# Shaping a nanobody to a DUF2087 domain

An aspartate projects from a helix near the N-terminus of the target, a DUF2087 domain-containing protein. It belongs to a mostly helical site where charged side chains mingle with leucines and valines. The binder is a 117-residue nanobody with three binding loops, CDR1, CDR2 and CDR3.

Target sequence: MTLDFDRDRETVFEKHRRNDSMPGNSALKLLVLEELLDREFEVGEVYENDEFTRRIGEHFAEPIHLRRELVNFGYARYDNRENEYEVRTLELSEADVRANSHLERHAKDLGVLE

Starting nanobody: QVQLQESGGGLVQAGGSLRLSCAASGSTSGIISMGWYRQAPGKQRELVAVIIVDETFYADSVKGRFTISRDNAKNTVYLQMDSLRPEDTAVYYCNAKTPSFLAKPYWGQGTQVTVSS

In silico complex, binder last:
Amino acid sequence: MTLDFDRDRETVFEKHRRNDSMPGNSALKLLVLEELLDREFEVGEVYENDEFTRRIGEHFAEPIHLRRELVNFGYARYDNRENEYEVRTLELSEADVRANSHLERHAKDLGVLE
Amino acid sequence: QVQLQESGGGLVQAGGSLRLSCAASGSTSGIISMGWYRQAPGKQRELVAVIIVDETFYADSVKGRFTISRDNAKNTVYLQMDSLRPEDTAVYYCNAKTPSFLAKPYWGQGTQVTVSS
Repeated sequence: MTLDFDRDRETVFEKHRRNDSMPGNSALKLLVLEELLDREFEVGEVYENDEFTRRIGEHFAEPIHLRRELVNFGYARYDNRENEYEVRTLELSEADVRANSHLERHAKDLGVLE
Repeated sequence: QVQLQESGGGLVQAGGSLRLSCAASGSTSGIISMGWYRQAPGKQRELVAVIIVDETFYADSVKGRFTISRDNAKNTVYLQMDSLRPEDTAVYYCNAKTPSFLAKPYWGQGTQVTVSS
């Protein structure tokens, strides 16, 4: 039943978009970022820096911070030679979480990883 | 695995109140979302109220009448339903979810709420 999970993500996103603020809690933040990606981007597509940043800016006033977070969490890859971003995934795998020490620690604290 | 046990449903007259409870057991430390959905005969299951981490959300149809709360020590979520109307009649389902990278929803078996006029 995927309907319920998508509604939670949309619900959190709309609140934080309306308030122009990212949640402080990492789990809520991931929900907001995933909804943003689903609304504005296609997995496997490459975007020039200005276009990538502009699309985020349709929803939040400080898009450069969110752009950094999308790369840092592993949703996007940055190619500095071309100044481009590739959207890698809308959902992080266990491998993605384990590759990010902050996310891994958070997931272990929640009991979802061993 | 997470198990959800609902209680508190029943028959009540319009204008009355009920309090639903949902206790979670098993591997509960990974739950980030707990809440209530309902399904009336012939209709789609719909969100009633949910706590996502530390934020609370309500369907427009129940705002001001229903209050969701959570007792973290007991891994239990409650739905206080006041000013009940016949259109609140439905099976109420408890739902719990883990973080998106493990994205597994858990559902209770449901508890019937019937509001007579």

All structures and effects on binding are computational judgments of a predicted interface, and none is measured. Residues are numbered sequentially along each chain, without an antibody numbering scheme. Each variant is built on and compared with the template, the best design so far. The first template is the starting nanobody, which cannot be placed reliably on the target.

## Across the binding loops

The variant with S33K in CDR1 and D54N and E55S in CDR2 is predicted to bind more weakly. It adds a positive charge and removes two negative ones, but its position is as uncertain as the template's, so contacts offer no explanation.

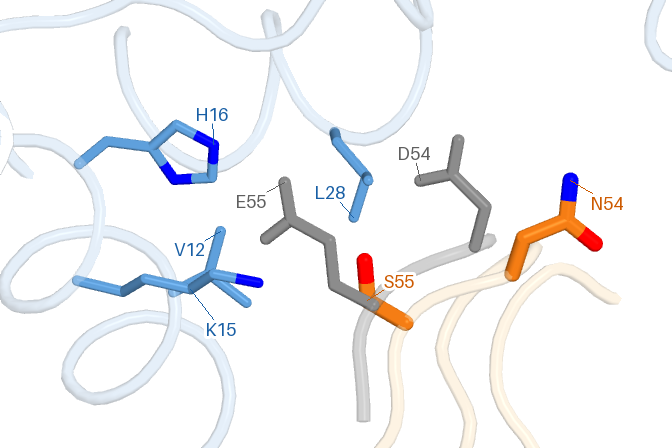
E55S and D54N near target Val12, Lys15, His16 and Leu28, with old side chains gray, new ones orange and target residues blue. Throughout, dashed lines are the polar contacts of just the one model drawn; the description keeps to bonds found in a majority of the models.

Combining S29Y, V53Q and K97A, one in each loop, is expected to hurt. Again no dependable binding mode emerges, and the starting sequence remains the template.

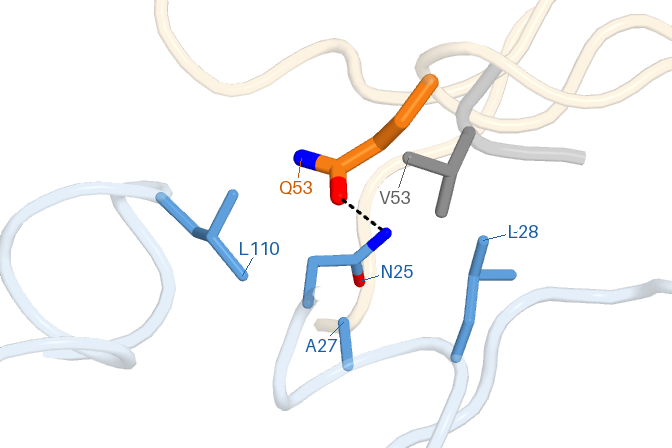
V53Q near target Asn25, Ala27, Leu28 and Leu110.

Together, S29Q and G30P in CDR1 and S100W in CDR3 are predicted to improve binding. The nanobody now takes a defined position, with its Pro30 against target Gly111 and its Trp100 against target Ala27 and Leu30. Binder Gln29 makes no consistent contact. The broad indole may supply nonpolar surface that serine lacks, and proline may stiffen CDR1, but their contributions cannot be separated. This variant becomes the template.

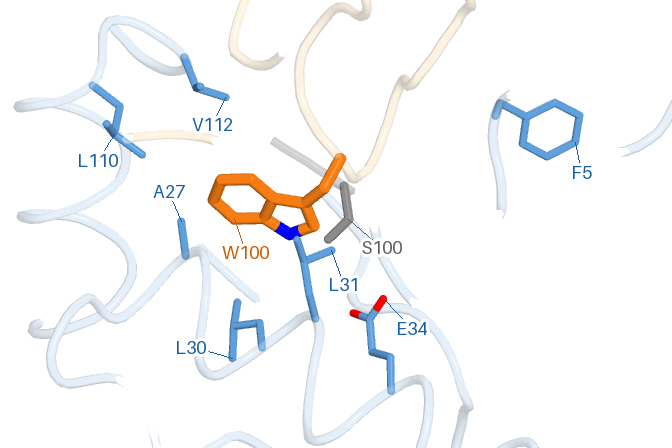
S100W with nearby target residues, including Ala27, Leu30, Leu31 and Leu110.

A variant carrying I52R and V53P in CDR2 and F101V in CDR3 is expected to be a much weaker binder. In the template, binder Ile52 lies against target Asp8, Thr11, Val12 and Leu28, binder Val53 also meets Leu28, and binder Phe101 reaches target Glu94 and Val112. The variant has no reliable placement. Crowding by arginine, a backbone constrained by proline or the missing aromatic ring could each be responsible.

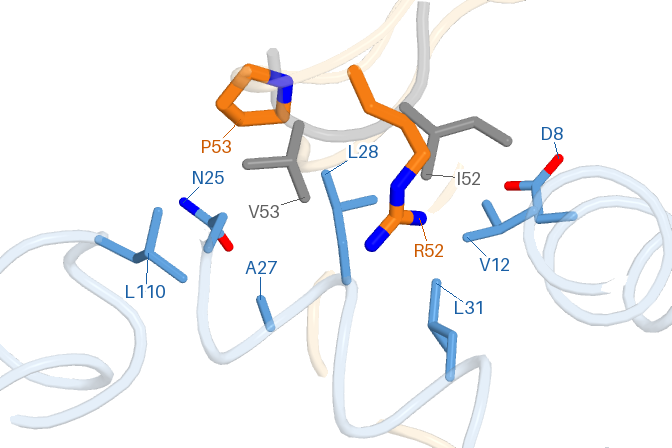
I52R and V53P laid onto the earlier design's pose, near target Asp8, Val12 and Leu28.

The set V53L, K97R and W100Y is predicted to impair binding. The template uses Val53 against target Leu28, Lys97 against target Phe5 and in a salt bridge with Asp8, and Trp100 against target Ala27 and Leu30. Each substitution keeps its chemical class, yet the binding mode becomes uncertain, suggesting that shape matters at one or more of these positions.

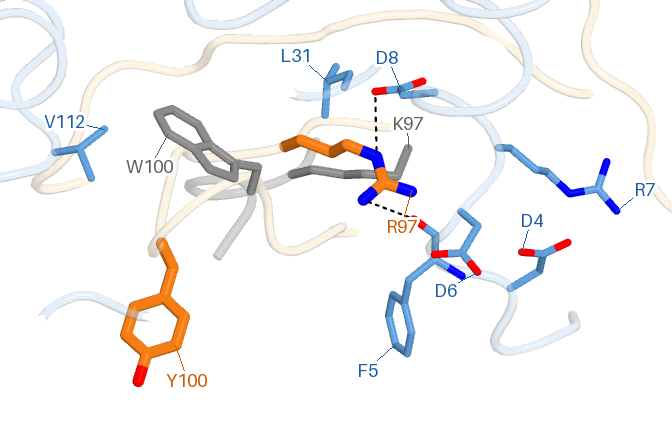
K97R and W100Y with target residues including Phe5, Asp8 and Leu31.

## The target's C-terminal end

F101L in CDR3 is expected to leave binding about the same. Leucine gives up the ring's contact with target Glu94 but still touches Val112, so a smaller hydrophobic group seems adequate in this template. Phe101 stays in the binder.

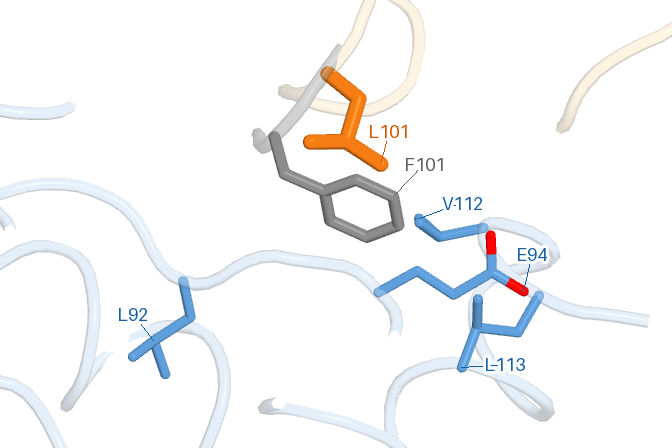
F101L beside target Leu92, Glu94, Val112 and Leu113.

With P30M in CDR1, the nanobody is predicted to bind much more tightly. Proline meets only target Gly111, whereas the longer, flexible methionine also reaches Val112. Methionine also restores a backbone NH, and this design has a backbone-to-backbone hydrogen bond with target Leu110.

Other loops adjust too: binder Val53 gains target Asn25, Glu55 gains target Lys15 and Trp100 gains target His106, while binder Ile52 loses target Thr11. The benefit may therefore reflect better seating of the whole nanobody. Met30 joins the template.

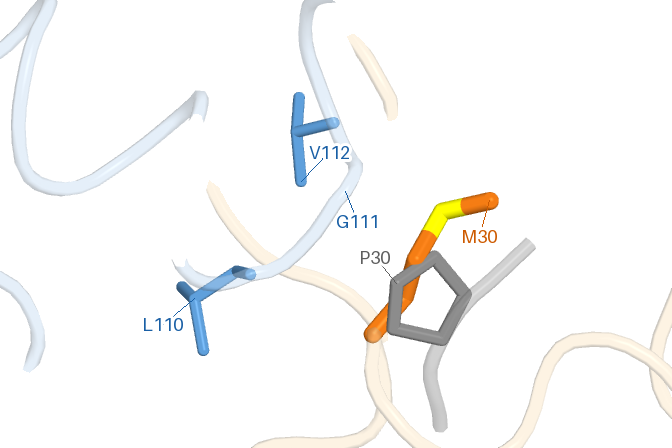
P30M beside target Leu110, Gly111 and Val112.

## CDR2 and its neighbours

F57W in CDR2 is expected to hurt greatly. The binder's phenylalanine rests on target Thr11, Val12 and Lys15, but tryptophan finds no lasting contact and the nanobody shifts. The larger ring system probably cannot fit the same stretch of helix.

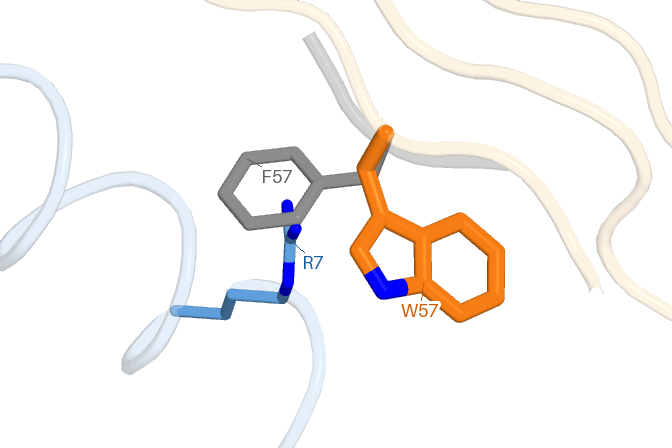
F57W near target Arg7, with the old binder laid onto the new pose.

V53Q, this time alone, is predicted to impair binding severely. Glutamine touches target Asn25 and Leu28 just as valine does, and binder Tyr37 gains a hydrogen bond to target Asp8. However, binder Glu55 loses its packing against target Lys15, and binder Trp100 loses target Ala27. A longer, polar side chain may suit the leucine surface poorly and unsettle neighbouring contacts.

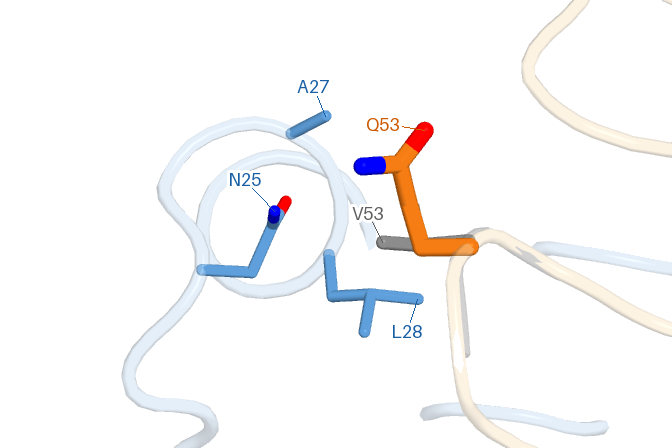
V53Q beside target Asn25, Ala27 and Leu28.

The combination of S33A, I52Y and E55Q is expected to be a far weaker binder. In the template, Ser33 hydrogen-bonds to target Asp8, and Ile52 fits against target Asp8, Val12 and Leu28. Binder Glu55 touches Leu28, forms a salt bridge with target Lys15 and hydrogen-bonds to target His16. The variant removes a hydroxyl and a charge while adding bulk, and it has no settled position. Any of these changes could contribute.

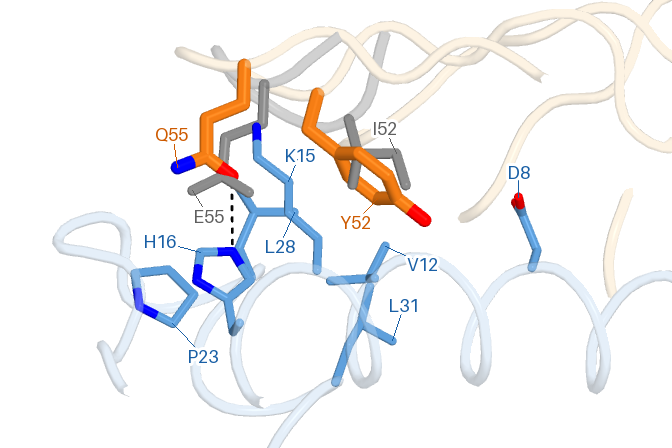
I52Y and E55Q with target residues including Asp8, Val12, Lys15, His16 and Leu28.

With S33D, V53Y and W100F, binding is predicted to be much weaker. No reliable placement remains, but the template suggests several causes. Aspartate would put like charges together where binder Ser33 bonds to target Asp8, and tyrosine may crowd target Asn25 and Leu28. Phenylalanine offers less surface than binder Trp100, which spans target Ala27, Leu30, His106, Ala107 and Leu110.

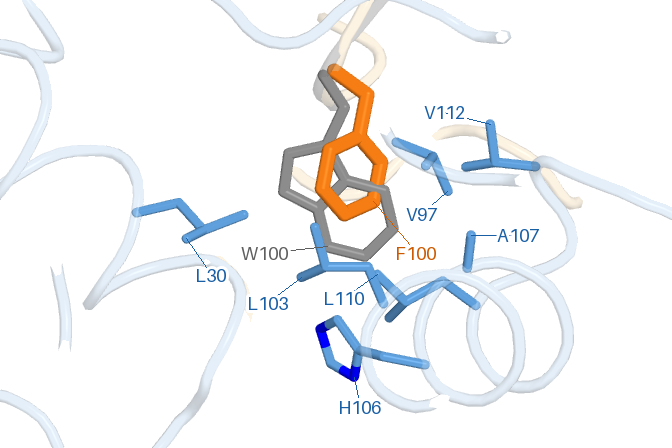
W100F among target residues including Leu30, His106, Ala107 and Leu110.

Introducing V50R and E55W in CDR2 with F101K in CDR3 is expected to hurt badly. Binder Val50 only grazes target Asp8, but Glu55 supplies the polar links to target Lys15 and His16. Binder Phe101 now nestles among target Ser93, Glu94, Val97, Val112 and Leu113. Although the new arginine and lysine might seem to complement nearby acids, the variant's position is uncertain. Losing the salt bridge or charging a largely nonpolar contact may outweigh any attraction.

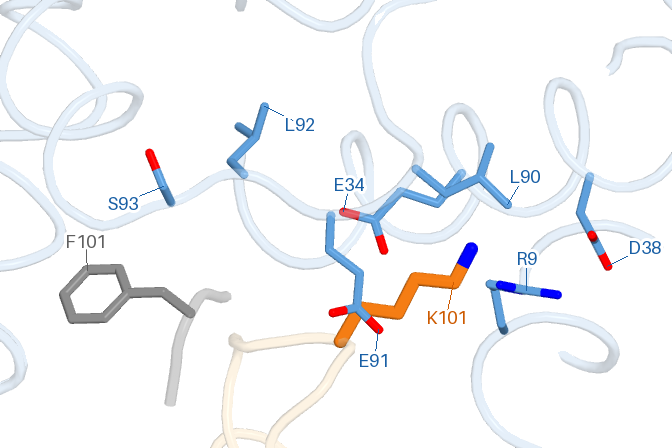
F101K laid onto the earlier design's pose, near target residues including Glu91, Leu92 and Ser93.

## CDR3 and CDR1

K97E in CDR3 is predicted to impair binding sharply. The binder's lysine only brushes target Asp8 in this template. Glutamate touches target Asp4 and Phe5 and hydrogen-bonds to the Phe5 backbone, but it brings its negative charge close to Asp8. Binder Trp100 also loses target Ala27. Repulsion is the likely cause, showing how added contacts can accompany a poorer interface.

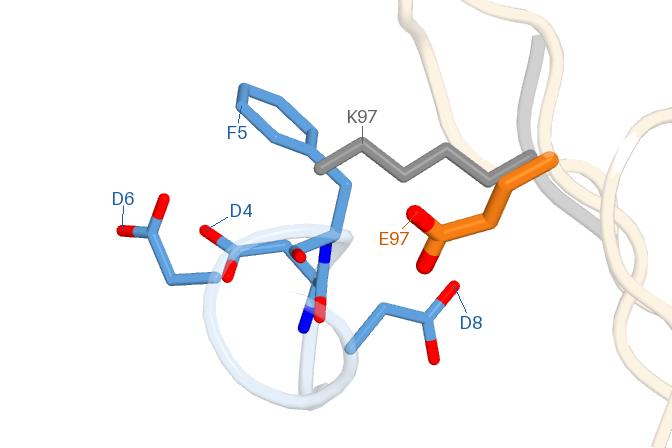
K97E beside target Asp4, Phe5, Asp6 and Asp8.

L102R in CDR3 is expected to give a stronger binder. Like leucine, arginine lies against target Val112, and it adds a hydrogen bond to that residue's backbone. A long hydrocarbon stem with a polar tip plausibly allows both interactions. The template now includes Arg102.

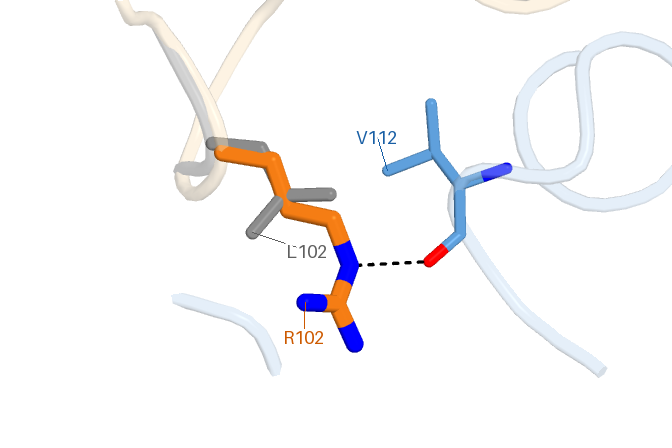
L102R beside target Val112.

The M30G variant, which restores the original CDR1 glycine, is predicted to bind more weakly. The backbone hydrogen bond to target Leu110 survives, but side-chain contact with target Gly111 and Val112 disappears, and binder Ile32 loses target Ala27. Taken with the proline comparison, this suggests that methionine's reach matters in its own right.

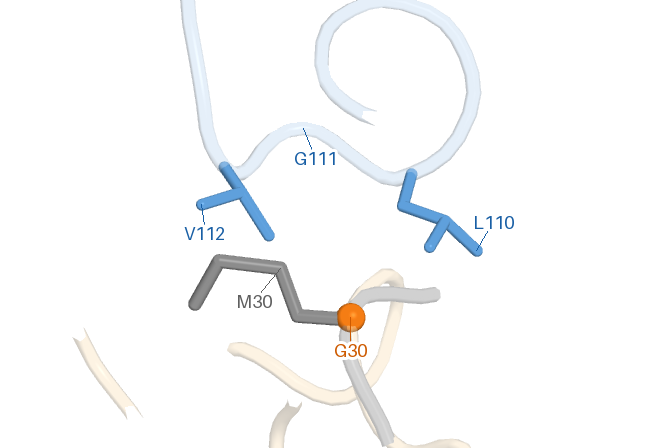
M30G beside target Leu110, Gly111 and Val112.

S33H in CDR1 is expected to hurt substantially. Histidine presses against target Asp8 without making serine's hydrogen bond. Binder Tyr37 picks up a hydrogen bond to Asp8, and binder Ile52 trades target Val12 for Leu31. Binder Ile32 loses target Ala27, and Glu55 loses its packing against target Lys15. The ring appears too bulky for a space that suits a small hydroxyl.

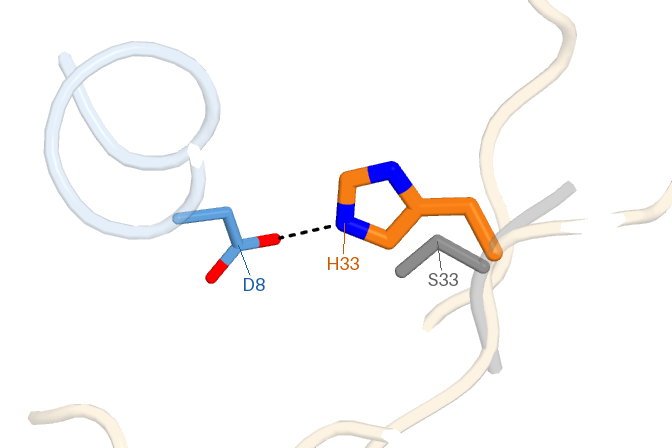
S33H beside target Asp8.

Applied together, S33N, K97H and F101L are predicted to weaken binding greatly. The variant cannot be placed with confidence. Two substitutions alter partners of target Asp8: binder Ser33 with its hydrogen bond, and binder Lys97, which forms a salt bridge in this template. Histidine is shorter than lysine and usually uncharged. F101L was about neutral earlier, which points toward the other two, although binder Phe101 has since gained contacts and may matter more.

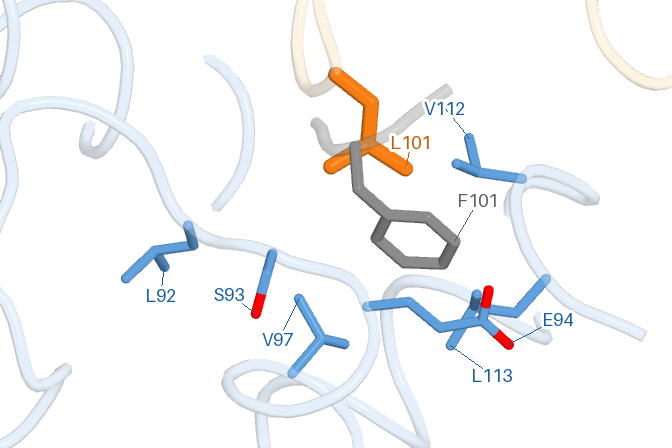
F101L among target Leu92, Ser93, Glu94, Val97, Val112 and Leu113.

## The helical face and the interface rim

I52A in CDR2 is expected to produce a much weaker binder. Isoleucine spans target Asp8, Val12 and Leu28, and with only a methyl group in its place the nanobody has no dependable position. This single substitution suggests that hydrophobic bulk here anchors the loop.

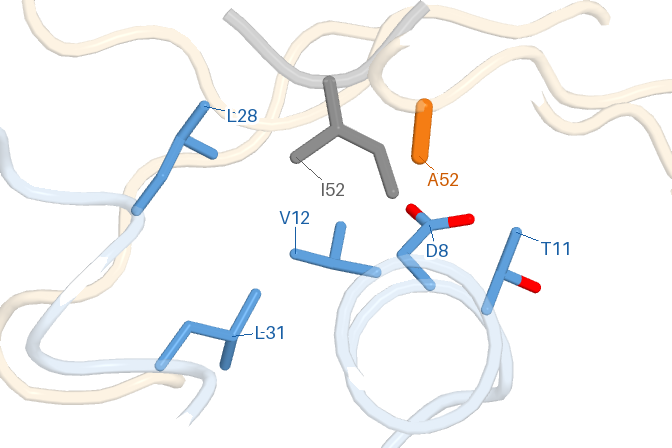
I52A among target Asp8, Thr11, Val12, Leu28 and Leu31.

The trio of Q29R in CDR1, T56I in CDR2 and P105V in CDR3 is predicted to improve binding. Arginine keeps glutamine's contact with target Leu110 and adds a hydrogen bond to the backbone of target Asp109. Binder position 56 makes no regular contact before or after, while the new Val105 lightly touches target Phe5. Binder Trp100 also gains target Ser26. The arginine offers the most visible explanation, but no variant isolates it. All three substitutions are kept.

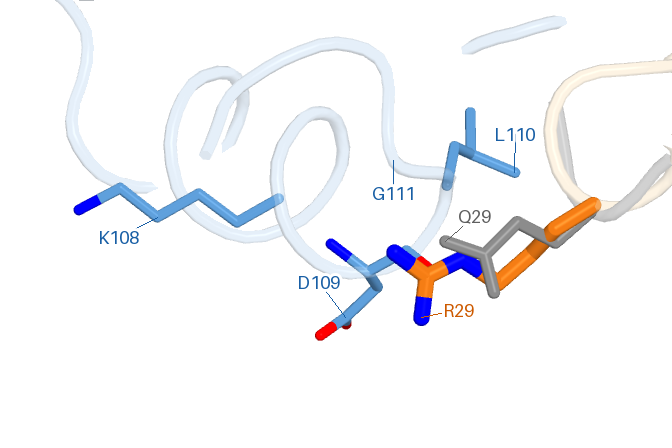
Q29R beside target Lys108, Asp109, Leu110 and Gly111.

## The resulting design

This variant is the best overall. Its interface is modelled with confidence, and it is predicted to bind far more tightly than the starting nanobody, from which it differs by S29R, G30M, T56I, S100W, L102R and P105V.

Final nanobody: QVQLQESGGGLVQAGGSLRLSCAASGSTRMIISMGWYRQAPGKQRELVAVIIVDEIFYADSVKGRFTISRDNAKNTVYLQMDSLRPEDTAVYYCNAKTPWFRAKVYWGQGTQVTVSS

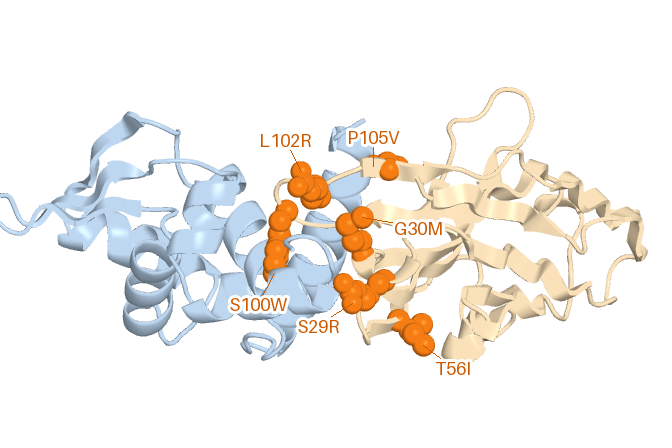
The whole final complex, with the target pale blue, the binder pale orange and side chains that differ from the start as orange spheres.

## What the target wants from a binder

Around target Asp8, the predictions favor a small hydrogen-bond donor at binder position 33 and a positive charge at 97, supplied by serine and lysine. On the neighbouring helices, they favor binder Ile52 against target Val12 and Leu28, compact Val53 against Leu28, and Phe57 along target Thr11, Val12 and Lys15. Binder Glu55 complements target Lys15 and His16, although it is never changed alone.

Toward the target's C-terminus, the predictions favor a long nonpolar side chain at binder position 30 and a hydrophobic one at 101, both reaching target Val112. Binder Trp100 bridges target Ala27 and Leu30 to His106 and Ala107. Arginine at binder position 102, and less certainly at 29, helps in the models, where each bonds to the target's backbone.

The predictions argue against negative charge near target Asp8, enlarging binder positions 33 or 57, placing a long polar group at 53, and trimming the hydrophobic side chains at 30 or 52.